# Mutations at the interface between a nanobody and a tetratricopeptide repeat protein

The starting design was a nanobody modelled against a largely helical surface of a tetratricopeptide repeat protein from Comamonadaceae. All structures and binding effects described here were computed, and none was measured. Residues are numbered sequentially along each chain, without an antibody numbering scheme.

Target sequence, possibly a single domain of the protein: MDPRAQKEAQLTEALNAYAEGQFDEAIVKLTPLADAPELPLTLQIKARKFMAFSHCAAGRPRPCRQQFELALEQDPTFQLTEAEKGHPVWGREFINARNAARSKRNTRKTS

Starting nanobody: DVQLVESGGGLVQPGGSLRLSCAASESISNFLNMAWYRQGPGEQRELVAVIYRGGATMYADSVKGRFTISRDNAKNMVYLLMSNLRPEDTAVYYCNRDFEEPWGQGTQVTVSS

Computed backbone of the complex, before any changes:
């Protein structure tokens, strides 16, 4: 099987685990995908986003925020949809991650 | 495109109950999750409840213990049972799948004495 096709199939399996409420299993499956060079950036970011969603859904807001921060480092234009922003936990954690990412970039520019 | 149609809203007194319904144009077992949102006048839409395909649920703190989200895959329906309603629950309620747009028209819930 083509390496990209293999990684895309693994992403589908991870999203199914997320959909079944198996958030820790989803995170394990997503971890090798979030930086996988075989995947386009859009799918790497998707993997990272669902890692964040899984951490937040499992009651772990700090790891959730950390994944959003990593997504923003990979793609500074990364954004949640209006529906996603409305979530009381990961909506807040995304805002915190954007603030942290802006502060980090500004520090690098001034150094 | 998936169509989601909300119904069941109305005027209710504080302490009352309502059951909202969401009919989907395709099988809800195809979605990762289903959710209810609400939007008060001049406010952003906020998440109220989520039900995942596997049955796990999540609720906003403001509604825990009062609202119950459920699904019926055979009827292709998602429900929100609202109990002990308060004036601050007044909003347009929207059904959602997979945290994706677009939004439907929603159903108005008004809690007033």
């Amino acid at each position: 099987m083509d390496p990209r096709a293999q990684k895309e199939a693994q992403l589908t399996e991870a999203l199914n685990a997320y959909a079944e409420g198996q958030f820790d299993e989803a995170i394990v499956k997503l971890t090798p995908l979030a930086d996988a060079p075989e995947l386009p950036l859009t799918l790497q970011i998707k993997a990272r986003k669902f890692m964040a969603f899984s951490h937040c859904a499992a009651g772990r807001p700090r790891p959730c925020r950390q994944q959003f921060e990593l997504a923003l480092e990979q793609d500074p234009t990364f954004q949640l949809t209006e529906a996603e922003k409305g979530h009381p936990v990961w909506g807040r954690e995304f805002i915190n991650a954007r603030n942290a990412a802006r502060s980090k970039r500004n520090t690098r520019k001034t150094s | 495109d998936v169509q989601l149609v909300e119904s069941g809203g109305g005027l209710v007194q504080p302490g009352g109950s309502l059951r909202l319904s969401c009919a989907a144009s395709e099988s809800i077992s195809n979605f990762l999750n289903m959710a209810w949102y609400r939007q008060g006048p001049g406010e952003q839409r906020e998440l109220v409840a989520v039900i995942y395909r596997g049955g796990a649920t999540m609720y906003a703190d403001s509604v825990k213990g009062r609202f119950t989200i459920s699904r019926d895959n055979a009827k292709n329906m998602v429900y929100l049972l609202m109990s002990n309603l308060r004036p601050e629950d007044t909003a347009v309620y929207y059904c959602n799948r997979d945290f994706e747009e677009p939004w439907g028209q929603g159903t108005q819930v008004t809690v007033s004495s």

On one side of the site, the binder's Leu32 in CDR1 and Tyr52, Arg53 and Gly54 in CDR2 gathered around the target's Tyr18, Ala19 and Glu20. On the other, the target stretch from Thr81 to Trp90 met Met58 of CDR2, Phe99 and Glu101 of CDR3, and the framework residues Tyr37, Leu47 and Trp103. Each mutant was made from, and compared with, the best design so far, termed the baseline.

## Asparagine 33 to leucine

Asn33 in CDR1, which only grazed the target's Tyr18, was changed to leucine. The mutation was predicted to be tolerated, and the baseline stayed as it was. Leucine was equally peripheral, which probably explains the indifference. Elsewhere, the binder's Glu101 lost its hydrogen bond to the backbone of target Glu82.

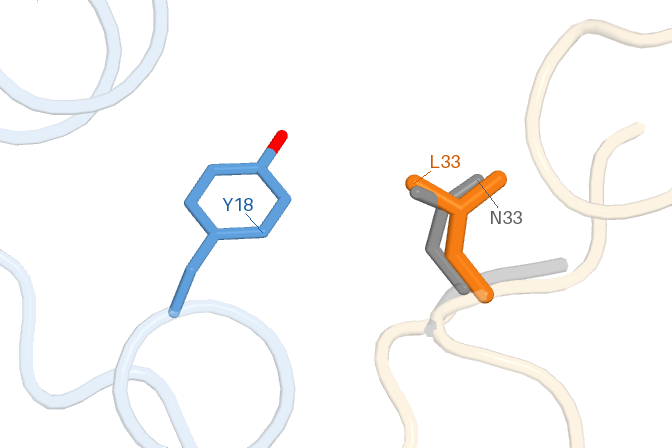
Asparagine 33 to leucine beside target Tyr18, with the old side chain in gray, the new one in orange and the target in blue. In every panel, a dashed line is a polar contact in that particular model; the description keeps to bonds found in a majority of the models.

## Tyrosine 52 to tryptophan

The binder's Tyr52, which rested against the target's Tyr18 and Phe23, was replaced by tryptophan. Predicted affinity increased, and this mutant became the baseline. Trp52 kept those contacts, formed a hydrogen bond with Tyr18 and also reached Ala19, Ala57 and Trp90 of the target. The larger indole ring probably filled this aromatic, mostly nonpolar patch more completely, linking the two sides of the site.

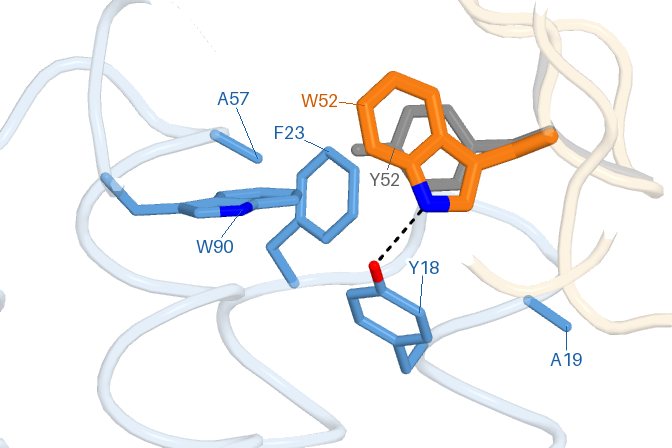
Tyrosine 52 to tryptophan among target Tyr18, Ala19, Phe23, Ala57 and Trp90.

## Glutamate 101 to lysine

Glu101 in CDR3 was hydrogen-bonded to the backbone of target Glu82 but lay near its negative charge. With lysine here, the design was neither a better nor a poorer predicted binder, and glutamate was retained. Lys101 traded the hydrogen bond for a salt bridge with Glu82. The two changes may have cancelled, or the charge pair may have been worth little, as is common where water competes.

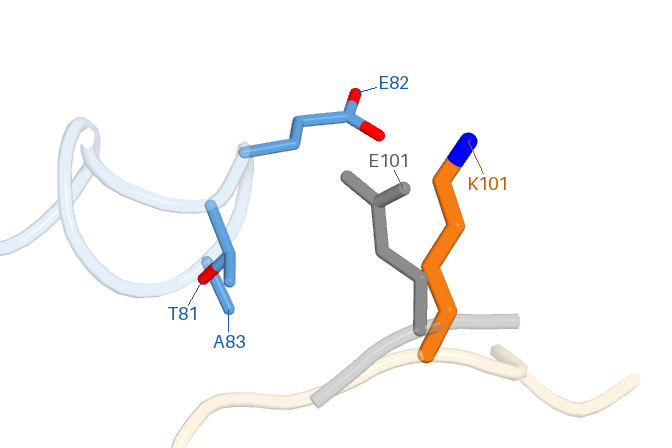
Glutamate 101 to lysine near target Thr81, Glu82 and Ala83.

## Tryptophan 52 to isoleucine

Isoleucine was substituted for the binder's Trp52, which contacted target Tyr18, Ala19, Phe23, Ala57 and Trp90. This was predicted to be severely damaging and was not kept. The mutant could not be placed reliably on the target, so its contacts are unknown. A short, branched side chain presumably could not span the surface covered by the indole, and it had no hydrogen-bonding group to offer Tyr18.

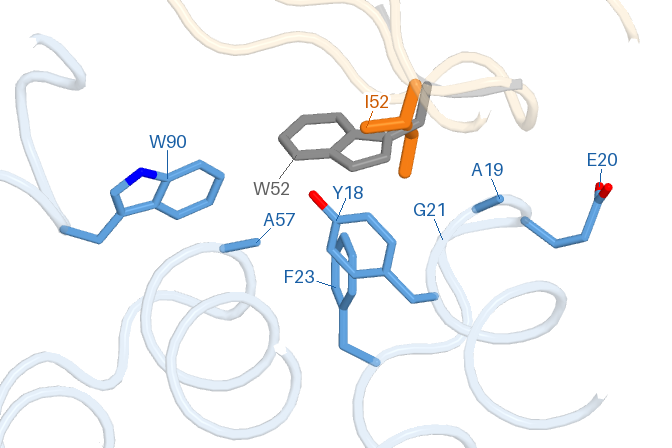
Tryptophan 52 to isoleucine, with target residues including Tyr18, Phe23, Ala57 and Trp90.

## Leucine 32 to isoleucine

Leu32 in CDR1, nestled against the target's Leu15, Tyr18, Ala19 and Phe50, was exchanged for its isomer isoleucine. The result was a poorer predicted binder, so leucine stayed. Ile32 lost touch with Leu15 while keeping the other contacts. Branching closer to the backbone probably shortened its reach into this hydrophobic patch.

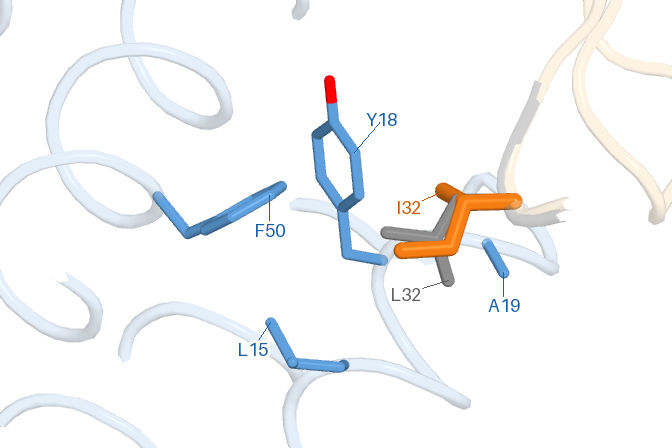
Leucine 32 to isoleucine against target Leu15, Tyr18, Ala19 and Phe50.

## Glycine 54 to serine

Gly54 in CDR2, whose backbone was hydrogen-bonded to that of target Ala19, was mutated to serine. Predicted affinity decreased, and the mutant was set aside. Ser54 gave up that bond, instead leaning on target Glu20 and bonding to its backbone. The binder's Asn33 gained a hydrogen bond to Tyr18, while Trp52 parted from target Trp90. These shifts suggest that even a small side chain disturbed the close approach of the loop.

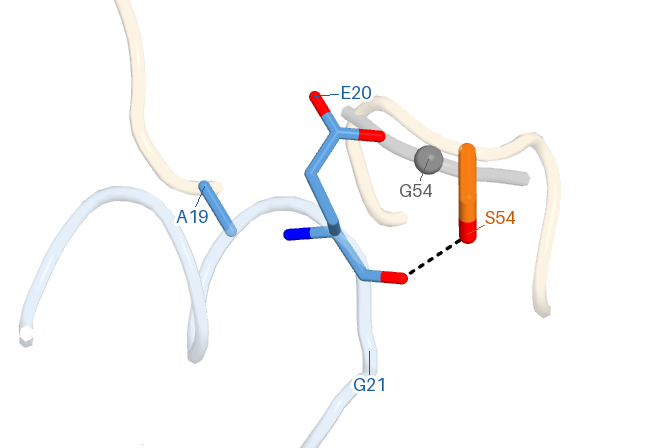
Glycine 54 to serine beside target Ala19, Glu20 and Gly21.

## Leucine 32 to phenylalanine

Phenylalanine took the place of the binder's Leu32, which lay on target Leu15, Tyr18, Ala19 and Phe50. Predicted affinity was essentially unchanged, and the baseline kept leucine. Phe32 touched the same residues, including Leu15, supporting the idea that reach mattered more here than exact shape. The contact between binder Trp52 and target Trp90 disappeared again, so its loss alone was unlikely to explain the serine result.

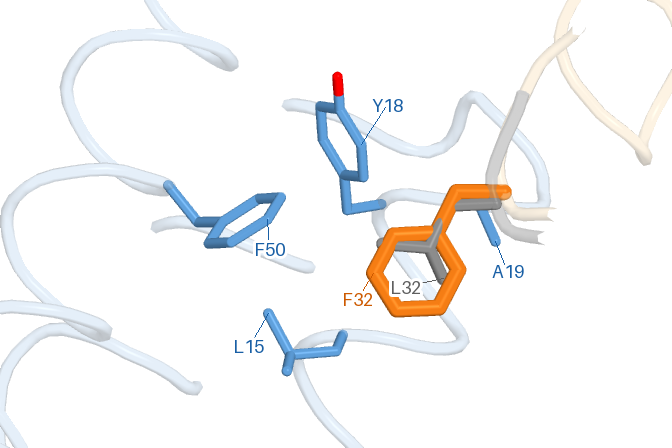
Leucine 32 to phenylalanine against target Leu15, Tyr18, Ala19 and Phe50.

## Methionine 58 to glutamine

In the baseline, Met58 of CDR2 lay against the target's Ala57 and His87. Its mutation to glutamine was predicted to be advantageous and was carried forward with Trp52. Gln58 formed hydrogen bonds with the backbone of Ala57 and with His87. Glutamine is similar in length to methionine, so the gain probably came from presenting an amide to polar groups that methionine had merely covered.

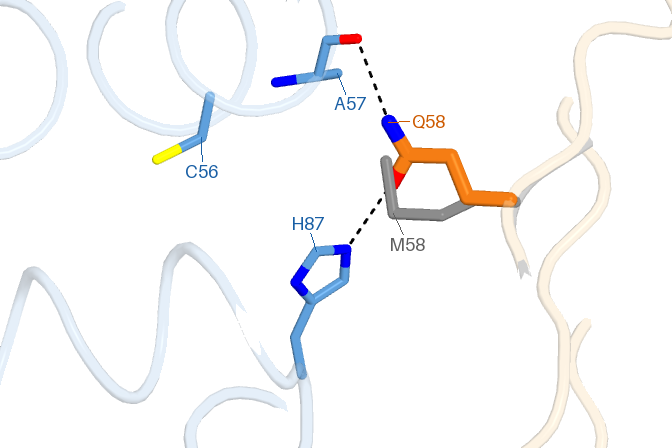
Methionine 58 to glutamine near target Cys56, Ala57 and His87.

## Tryptophan 52 to methionine

The binder's Trp52, bonded to target Tyr18 and touching Ala19, Phe23, Ala57 and Trp90, was changed to methionine. Predicted affinity decreased sharply, and tryptophan remained. Met52 reached only Tyr18 and Ala19. In addition, the binder's Leu32 lost contact with Tyr18, and Gln58 lost its bond to Ala57. A flexible hydrophobic chain apparently could not stand in for the broad ring, which may also have helped seat nearby binder residues.

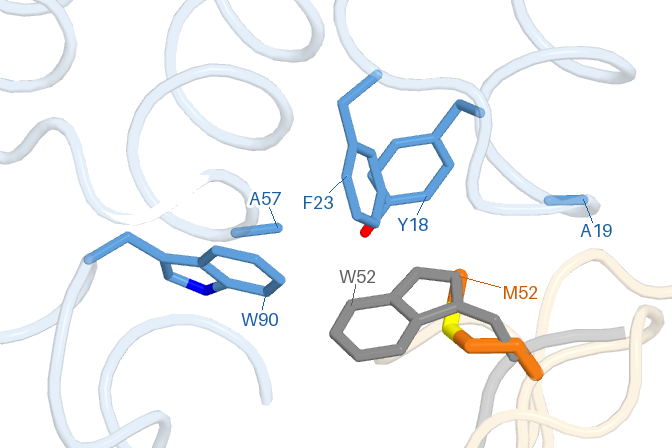
Tryptophan 52 to methionine among target Tyr18, Ala19, Phe23, Ala57 and Trp90.

## Phenylalanine 99 to methionine

Phe99 in CDR3 sat against target Ala83, Glu84 and Trp90, with a backbone hydrogen bond to Thr81. Replacing it with methionine gave a better predicted binder, which became the new baseline. Met99 had the same partners, so the contacts do not explain the gain. Its flexible chain may simply have settled more comfortably among them.

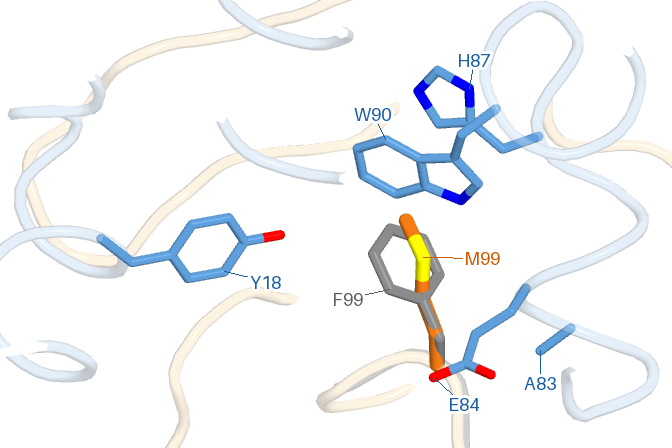
Phenylalanine 99 to methionine with target Tyr18, Ala83, Glu84, His87 and Trp90.

## Asparagine 33 to alanine

The binder's Asn33, still in marginal contact with target Tyr18, was trimmed to alanine. This was predicted to be tolerated but was not adopted. Ala33 made no consistent contact with the target. Together with the leucine mutant, this suggested that the side chain at position 33 contributed little.

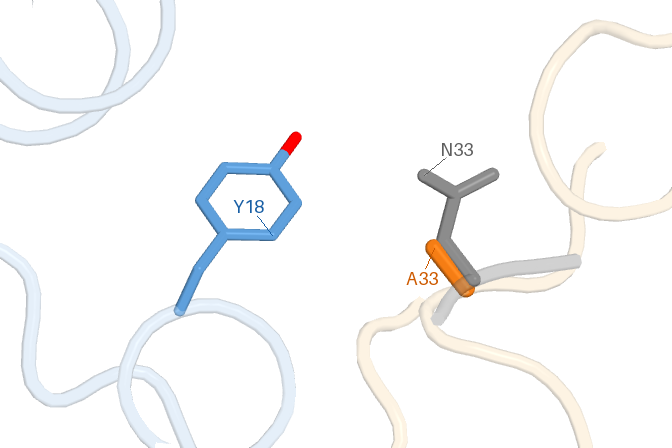
Asparagine 33 to alanine beside target Tyr18.

## Methionine 99 to leucine

Leucine replaced the binder's Met99, which touched target Ala83, Glu84 and Trp90 and bonded through its backbone to Thr81. The mutation was predicted to be damaging, and methionine was kept. Leu99 preserved all these contacts, again leaving the outcome unexplained. One possibility is that its shorter, branched side chain fitted the same surface less closely.

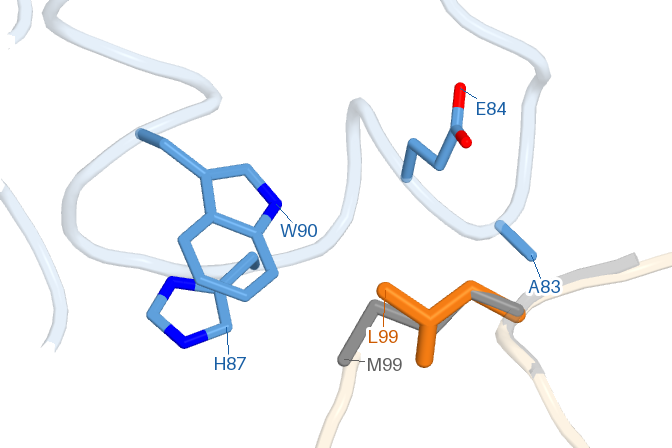
Methionine 99 to leucine with target Ala83, Glu84, His87 and Trp90.

## Methionine 99 to tryptophan

The same Met99, lying on target Ala83, Glu84 and Trp90, was enlarged to tryptophan. The mutant was a comparable predicted binder and did not displace the baseline. Trp99 kept the target contacts with Thr81, Glu84 and Trp90, left Ala83, reached Phe53 and formed a hydrogen bond with Tyr18. The binder's Asn33 also bonded to Tyr18, whereas Gln58 lost its bond to target His87. There was evidently room for a large ring, but the gains and losses may have balanced.

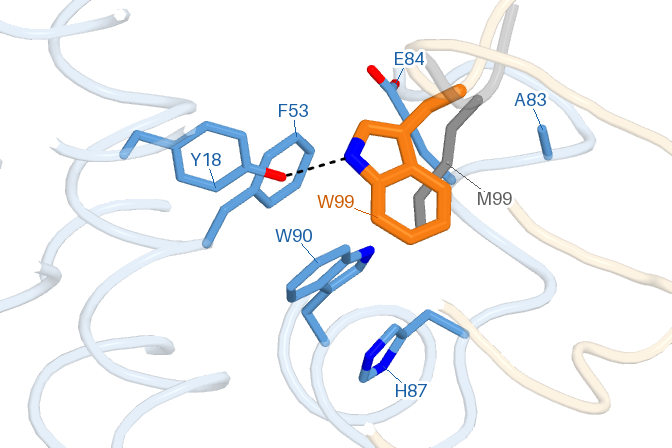
Methionine 99 to tryptophan, with target residues including Tyr18, Phe53, Glu84 and Trp90.

## Tryptophan 52 to tyrosine

The binder's Trp52, spanning target Tyr18, Ala19, Phe23, Ala57 and Trp90, was returned to the original tyrosine. The revertant was a far poorer predicted binder and was discarded. Tyr52 touched only Tyr18, and, as with methionine at this position, binder Leu32 lost Tyr18 and Gln58 lost its bond to Ala57. The penalty appeared larger than the earlier gain from tryptophan, perhaps because the design now carrying Gln58 and Met99 depended more on the indole.

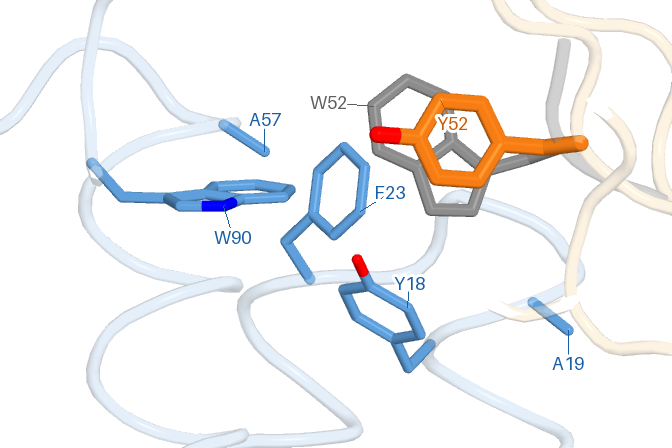
Tryptophan 52 to tyrosine among target Tyr18, Ala19, Phe23, Ala57 and Trp90.

## Arginine 53 to serine

Arg53 in CDR2 formed a salt bridge with target Glu20 and a hydrogen bond with Asn16, and it lay along Ala19, bonded backbone to backbone. Mutation to serine greatly decreased predicted affinity, and arginine was retained. No dependable bound arrangement emerged for this mutant. Serine lacks both the charge and the length of arginine, so it probably could not sustain the side-chain interactions.

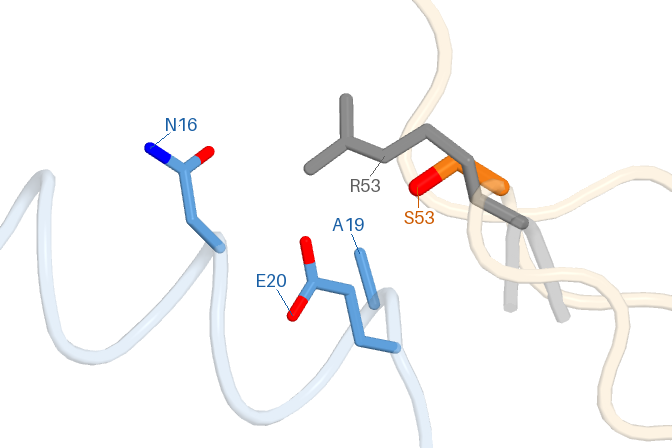
Arginine 53 to serine near target Asn16, Ala19 and Glu20.

## Arginine 53 to asparagine

Asparagine was introduced in place of the binder's Arg53, the partner of target Asn16, Ala19 and Glu20. The change was predicted to be damaging, and the baseline stood. Asn53 kept the backbone bond to Ala19 and touched Glu20, but the salt bridge and the bond to Asn16 were gone. The binder's Leu32 and Gly54 also lost their interactions with Ala19. Both mutants at this position thus pointed to a preference for a long, positively charged side chain.

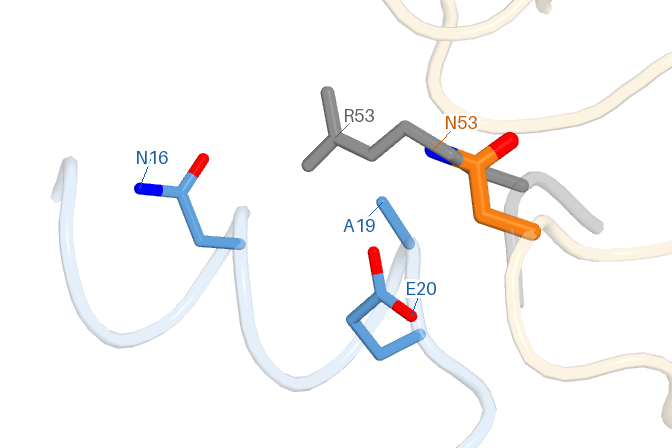
Arginine 53 to asparagine near target Asn16, Ala19 and Glu20.

## The design carrying Trp52, Gln58 and Met99

The best design combined tyrosine 52 to tryptophan, methionine 58 to glutamine and phenylalanine 99 to methionine. It was a far better predicted binder than the starting nanobody, and its interface was modelled with confidence.

Final nanobody: DVQLVESGGGLVQPGGSLRLSCAASESISNFLNMAWYRQGPGEQRELVAVIWRGGATQYADSVKGRFTISRDNAKNMVYLLMSNLRPEDTAVYYCNRDMEEPWGQGTQVTVSS

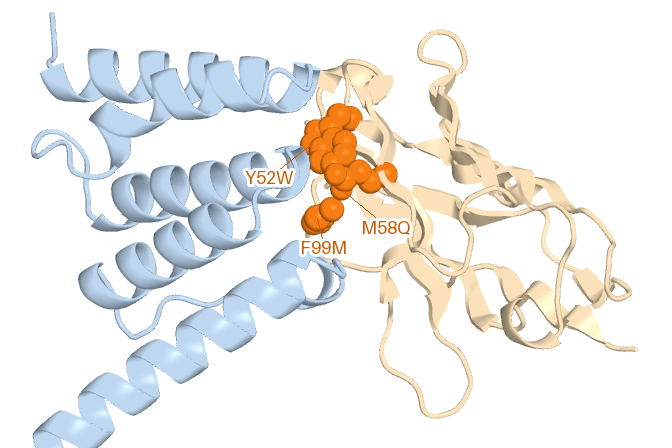
The final complex, with the target in pale blue, the binder in pale orange and the side chains that differ from the start as orange spheres.

The predictions favored a binder anchored by CDR2. Position 52 called for tryptophan against the target's Tyr18, Phe23 and Trp90, and position 53 for arginine facing Asn16 and Glu20. Glycine at 54 preserved the backbone bond to target Ala19, and glutamine at 58 supplied polar partners for His87 and the Ala57 backbone. Around this core, position 32 suited a hydrophobic residue able to reach target Leu15, either leucine or phenylalanine, and position 99 suited methionine, with tryptophan about equal.

The framework, which was not mutated, completed the modelled interface: Tyr37 and Leu47 bonded to the target backbone at Ala83 and Gly86, while Arg45 and Trp103 engaged Glu82. Binder positions 33 and 101 were indifferent to the substitutions tried. The predictions weighed most heavily against smaller residues at 52 and serine at 53, and they also disfavored asparagine at 53, serine at 54, isoleucine at 32, and leucine or phenylalanine at 99.